# Designing a minibinder for a CopG family regulator

The target is a CopG family transcriptional regulator from Actinomycetota.

Target sequence: MSTSIRISDATSRWLSERASREGTSAQVLLNRLIREGVAQLEHPGIVFRGPIGDRRAALAAGPDVWEIVARLQELDGPVERRIAVLSAQSDLHSRKIELAVAYAREHGSEIGARIGRNRESTETAQRGLGTRMQPAAETYGRHALEGRAEG

Starting binder sequence: NEFKNEVIKFLEGMIDKVEEKIESADDADKERLYDLLDLLGYLLFFVKNIDKYSKEEIEKRVIKIIKLFRRVIKGMSPEDVIKFYDKYFGQ

Every structure and binding outcome here is computed, and none has been measured.

## Binder helix 2 and the surface it faces

Is G41→P predicted to make a better, worse or equivalent binder? A far worse one. Binder G41, in helix 2, forms a backbone-to-backbone hydrogen bond with target S25, and the variant has no reliable docking position. Proline lacks an amide hydrogen, adds bulk and distorts helices, any of which could spoil so close an approach.

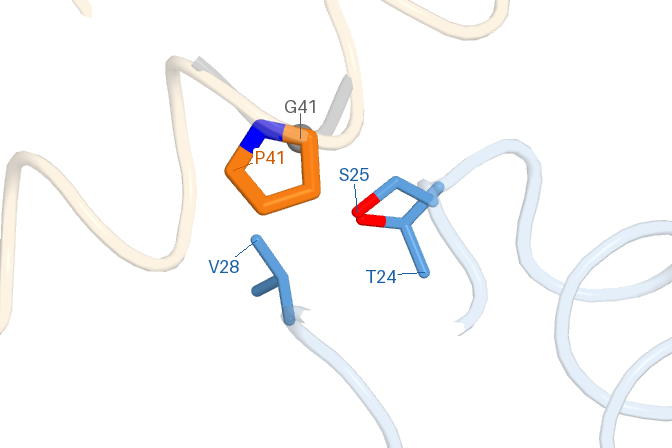
G41→P overlaid on the earlier pose near target T24, S25 and V28, with the old side chain gray, the new one orange and target residues blue. These views use one predicted model apiece and draw its polar contacts as dashes; a bond that most other predictions lack is treated as absent in the text.

What is the predicted binding consequence of E19→N + L37→Y + D38→Y? Greatly reduced binding. Binder E19, in helix 1, hydrogen-bonds to target Q27 and N31. In helix 2, L37 grazes target V28, while D38 rests against I52 and bonds to the G53 backbone. The variant cannot be placed with confidence. The tyrosines may crowd the interface, but no replacement can be singled out.

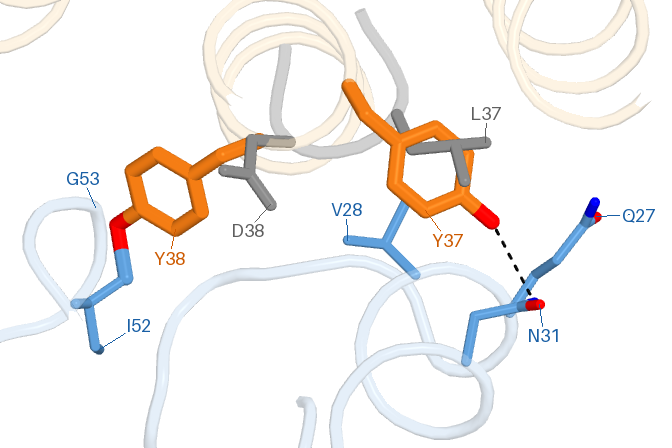
L37→Y and D38→Y with target Q27, V28, N31, I52 and G53.

Does E31→D + Y34→R + L44→I reduce predicted binding? Yes, sharply. Along binder helix 2, D31 stays beside target E110, adding a bond to its backbone and contact with S109, and I44 keeps the contact with S25. R34, however, puts a positive charge beside target R35, where tyrosine lay. The pose shifts and binder L68 leaves target I52. Repulsion is a possible contributor, though it is not isolated.

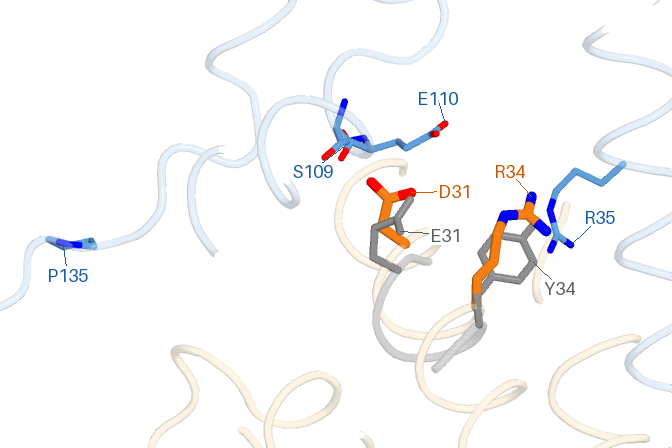
E31→D and Y34→R with target R35, S109, E110 and P135.

Does Y34→E compromise predicted binding relative to the running best? Yes, severely. Binder E34 forms a salt bridge with target R35, yet that does not make up for the tyrosine. This suggests that a broad aromatic face against the arginine matters more than charge pairing.

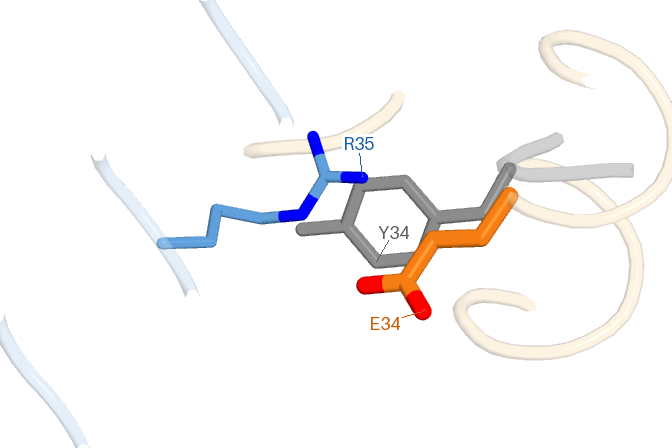
Y34→E beside target R35.

Is any binding penalty predicted from G41→S? Yes, a heavy one. The pose that joined binder G41 to target S25 gives way to an uncertain placement. Serine is small and keeps its amide hydrogen, so the likely problem, shared with proline, is having a side chain at all. The starting design remains the running best.

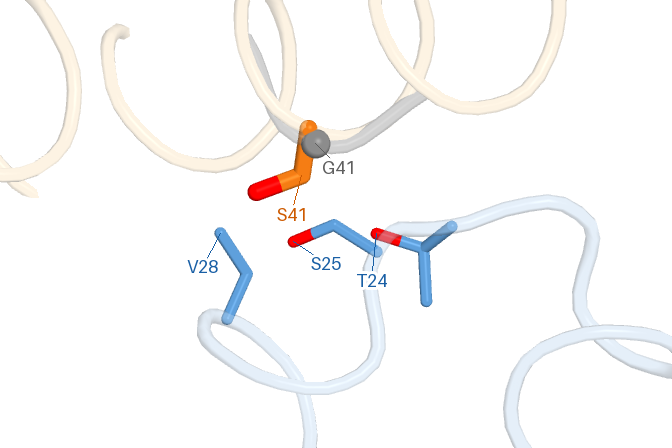
G41→S overlaid on the earlier pose near target T24, S25 and V28.

## Binder helices 1 and 2

Is E19→L + E31→Q expected to give a better, worse or equivalent binder? A better one, which becomes the running best. Binder L19 trades hydrogen bonds to target Q27 and N31 for close packing against them. Q31 removes a negative charge beside target E110, keeps that contact and reaches A113. Binder D27 also gains a backbone hydrogen bond to target S109, and L37 settles against V28. Relieved repulsion and nonpolar packing could each help, but their shares are unknown.

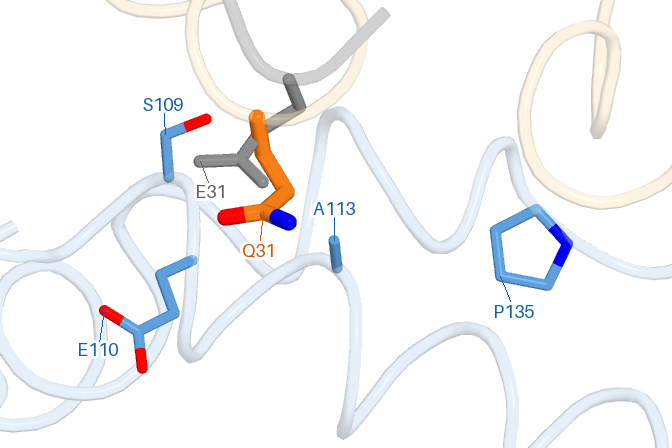
E31→Q with target S109, E110, A113 and P135.

What does K30→Q + Y34→K + G41→A do to predicted binding? It reduces it greatly, and no dependable pose emerges. Binder K30 has no lasting target contact, but the other replacements remove the ring against target R35 and the glycine at S25. Both positions have already proved sensitive in the predictions, so either could be responsible.

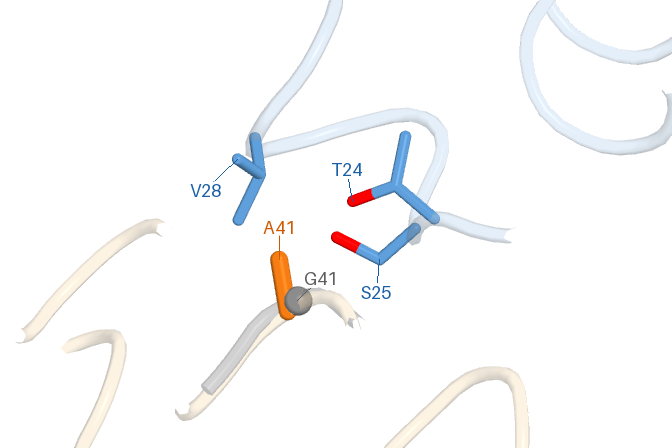
G41→A overlaid on the earlier pose near target T24, S25 and V28.

Does Y42→R reduce modelled binding? Yes, it does. Binder Y42, in helix 2, lightly brushes target E22, G23, T24 and I52. Arginine bonds to the E22 backbone, while binder D35 gains a salt bridge with target R117 and D38 bonds to the G53 backbone. These gains do not explain the decline; perhaps the ring fits better than a flexible, charged chain.

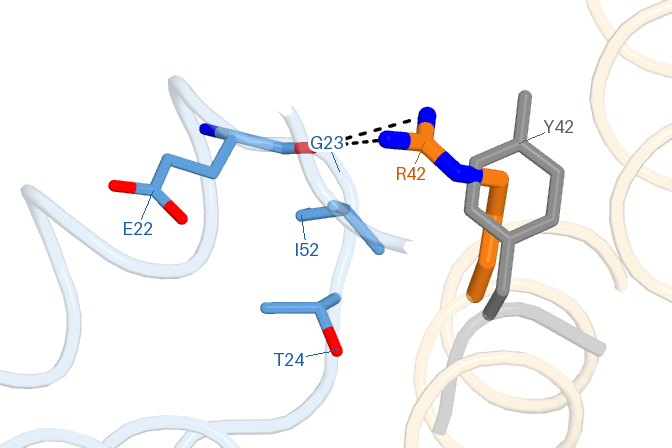
Y42→R with target E22, G23, T24 and I52.

Does I15→M compromise predicted binding against the running best? Yes, badly. Binder I15, in helix 1, sits against target V28, and methionine extends to Q27 as well. Binder D35 pairs with target R117, but R71 comes near the like-charged R114. The contacts do not clearly account for so large a loss, though the longer side chain may fit poorly.

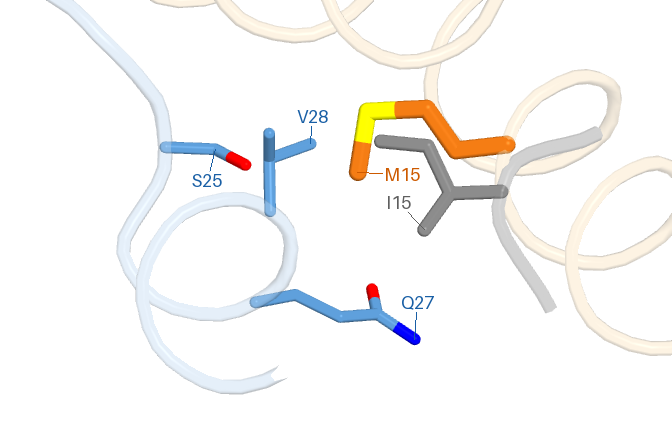
I15→M with target S25, Q27 and V28.

Is a binding penalty expected from F45→R? Yes, a clear one. Binder F45, in helix 2, covers target S20, G23 and T24. Arginine keeps those contacts and bonds to the T24 backbone, while binder Y42 closes on G23. These small residues probably suit a flat ring better than a charge that prefers water.

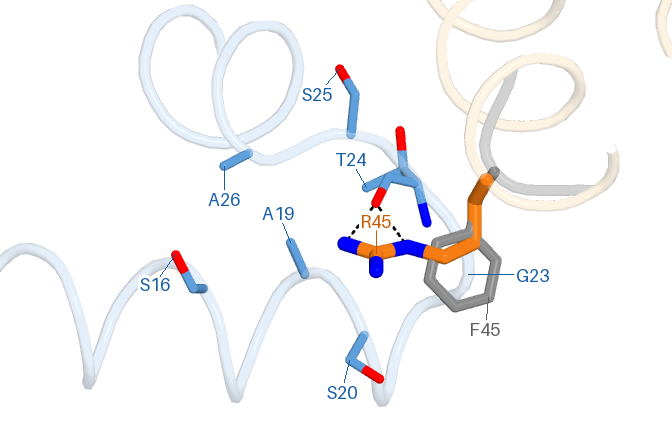
F45→R with nearby target residues, including S20, G23 and T24.

Does I15→T make a better, worse or equivalent binder in the predictions? A roughly equivalent one, and it is not kept. Binder T15 only skims target Q27 and V28, and L37 loses its packing against V28. Threonine is branched like isoleucine, so compact shape may matter more here than extensive contact.

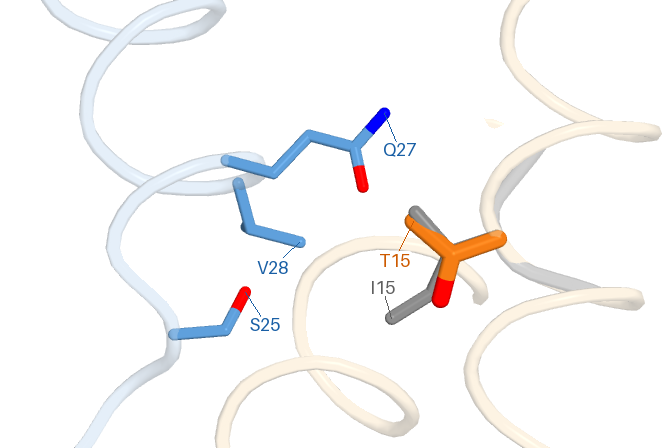
I15→T with target S25, Q27 and V28.

## Binder helices 2 and 3 and the surrounding positions

What is the predicted effect of A28→H + R61→K on binding? It is essentially unaltered, so the running best stands. In binder helix 2, histidine touches target S109 as faintly as alanine does. In helix 3, lysine loses arginine's marginal contact with target G23. Both positions appear peripheral.

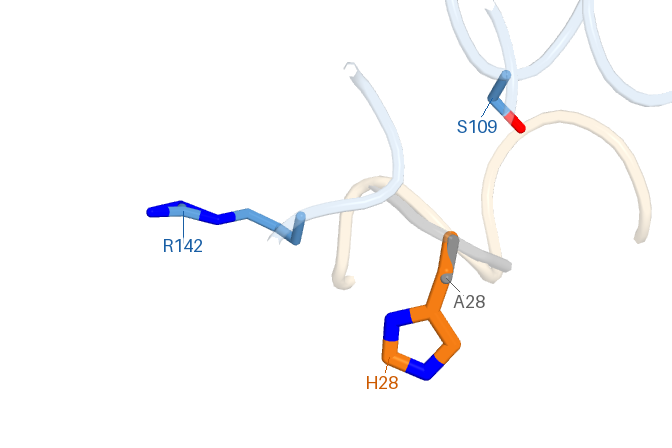
A28→H with target S109 and R142.

Does D38→E + F45→L + K74→E reduce predicted binding? Yes, greatly. Binder E38 exchanges contact with target I52 for a bond to the G53 backbone, and L45 meets the same residues as phenylalanine, without a ring. Loop residue 74 swaps its salt bridge with target E120 for one with R117, leaving its negative charge near E120. Binder D35 also pairs with R117, and Y42 meets G23. Poorer packing or repulsion could outweigh these gains.

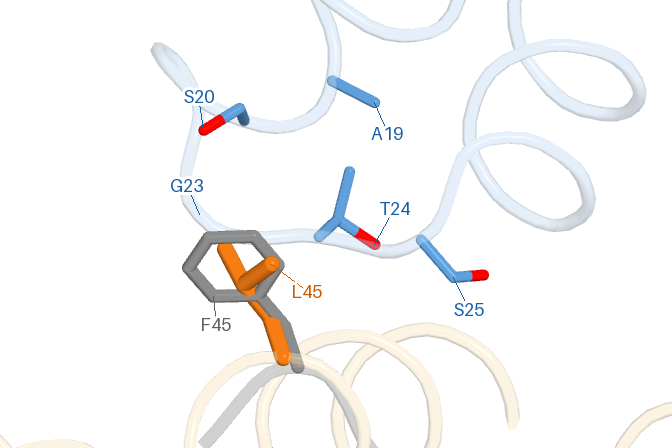
F45→L with target A19, S20, G23, T24 and S25.

Does A28→E + D38→Y + Y42→H compromise modelled binding relative to the running best? Yes, severely, and the placement becomes uncertain. Binder A28 and Y42 make only light contacts, whereas D38 lies directly against target I52. Tyrosine may be too large there, although the accompanying replacements prevent a firm conclusion.

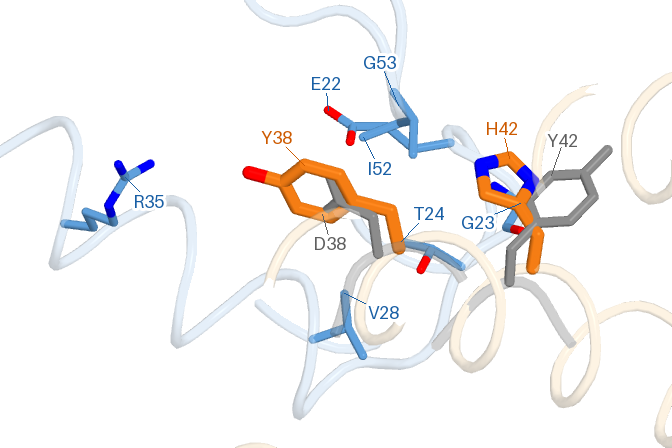
D38→Y and Y42→H with nearby target residues, including G23, I52 and G53.

Is any binding penalty predicted from R71→N? None; it brings a gain and becomes the running best. In binder helix 3, asparagine preserves arginine's hydrogen bond to the target G53 backbone and its contact with R117, without the positive charge. Binder D35 gains a salt bridge with R117. Since that bridge also appears in poorer variants, relieved repulsion is the likelier explanation.

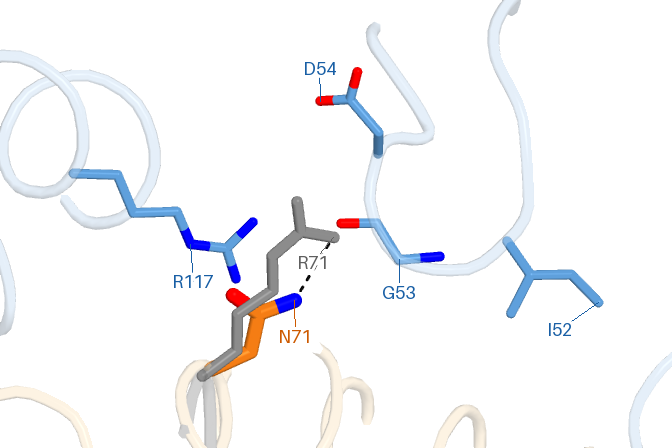
R71→N with target I52, G53, D54 and R117.

Is L19→T + D38→Y predicted to give a better, worse or equivalent binder? A far worse one, with no trustworthy pose. Threonine shortens the binder side chain lying against target Q27 and N31, and tyrosine again replaces the aspartate at I52. Every variant containing Y38 fares this way, which suggests crowding, though it is never tested alone.

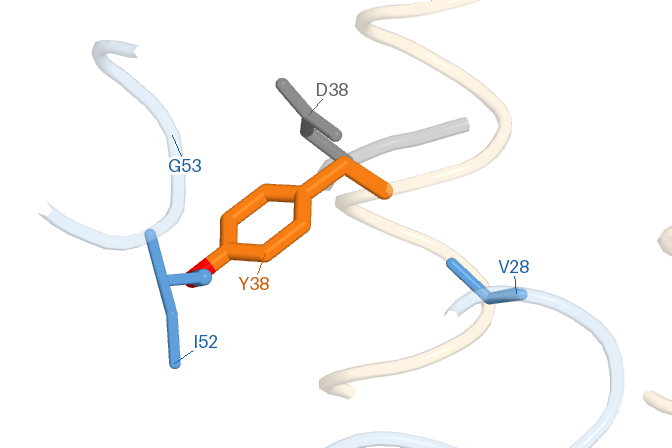
D38→Y with target V28, I52 and G53.

How does D16→N + D27→S + K74→Y affect predicted binding? It enhances it, and the variant becomes the running best. Binder N16, in helix 1, retains the hydrogen bond to target Q27. S27 keeps the backbone bond to S109 but gives up a salt bridge with R142. Y74 lies against target G116, R117 and E120, as lysine did, and adds a bond to the G116 backbone. That bond and the ring's broad surface may help, but the credit cannot be divided.

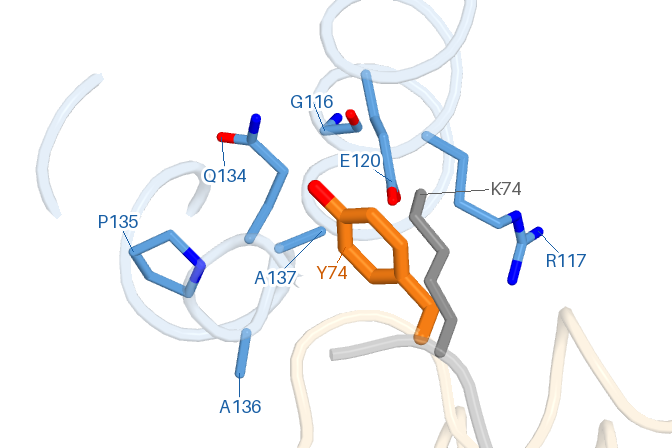
K74→Y with nearby target residues, including G116, R117 and E120.

Does K30→N + P78→F reduce predicted binding? No, it roughly holds, and neither replacement is kept. Binder residue 30 only grazes target S109 either way, and residue 78, in helix 4, makes no steady contact. Binder S27 loses its backbone bond to S109 at no evident net cost.

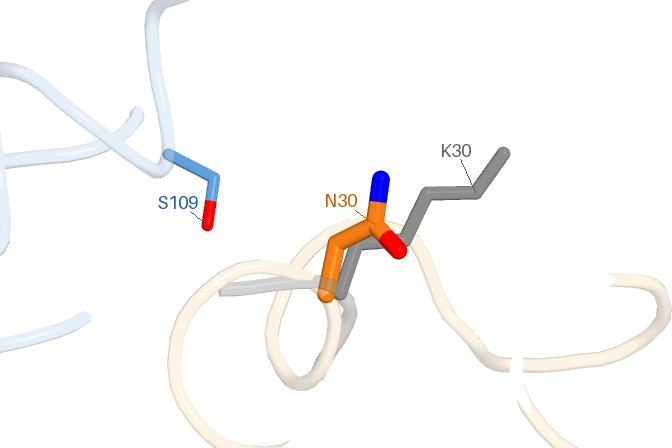
K30→N beside target S109.

## What this target wants from a binder

The best design overall carries D16→N + E19→L + D27→S + E31→Q + R71→N + K74→Y. It is predicted to bind far better than the start, with a confidently modelled interface.

Final binder sequence: NEFKNEVIKFLEGMINKVLEKIESADSADKQRLYDLLDLLGYLLFFVKNIDKYSKEEIEKRVIKIIKLFRNVIYGMSPEDVIKFYDKYFGQ

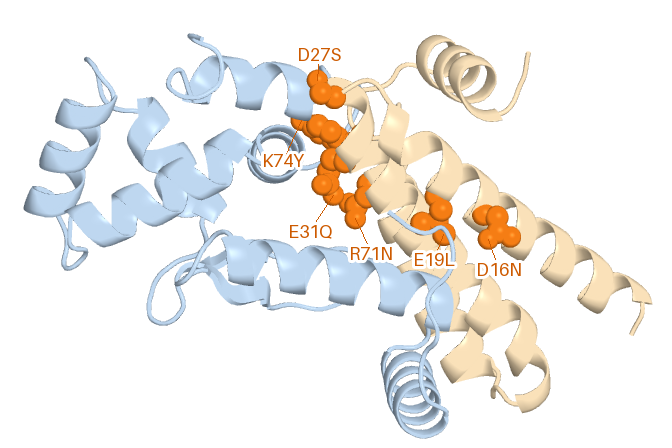
The final complex, with the target pale blue, the binder pale orange and side chains that differ from the start as orange spheres.

The predictions favor a closely fitting binder helix 2: glycine at 41 against target S25, aromatic rings at 34 against R35 and at 42 and 45 around G23, and probably a short aspartate at 38 beside I52. In helix 1, they favor a compact, branched residue at 15 near target V28.

Near the target's charged residues, the predictions favor neutral polar side chains, most clearly binder N71 beside R117, and probably Q31 beside E110. Binder L19 against target Q27 and N31, and Y74 along G116, R117 and E120, also belong to favored combinations, though neither is tested alone.

They disfavor any side chain tried at binder position 41, methionine at 15, charges in place of the rings at 34, 42 and 45, and probably bulk at 38. A new salt bridge or hydrogen bond does not by itself improve predicted binding when it costs a well-fitting side chain.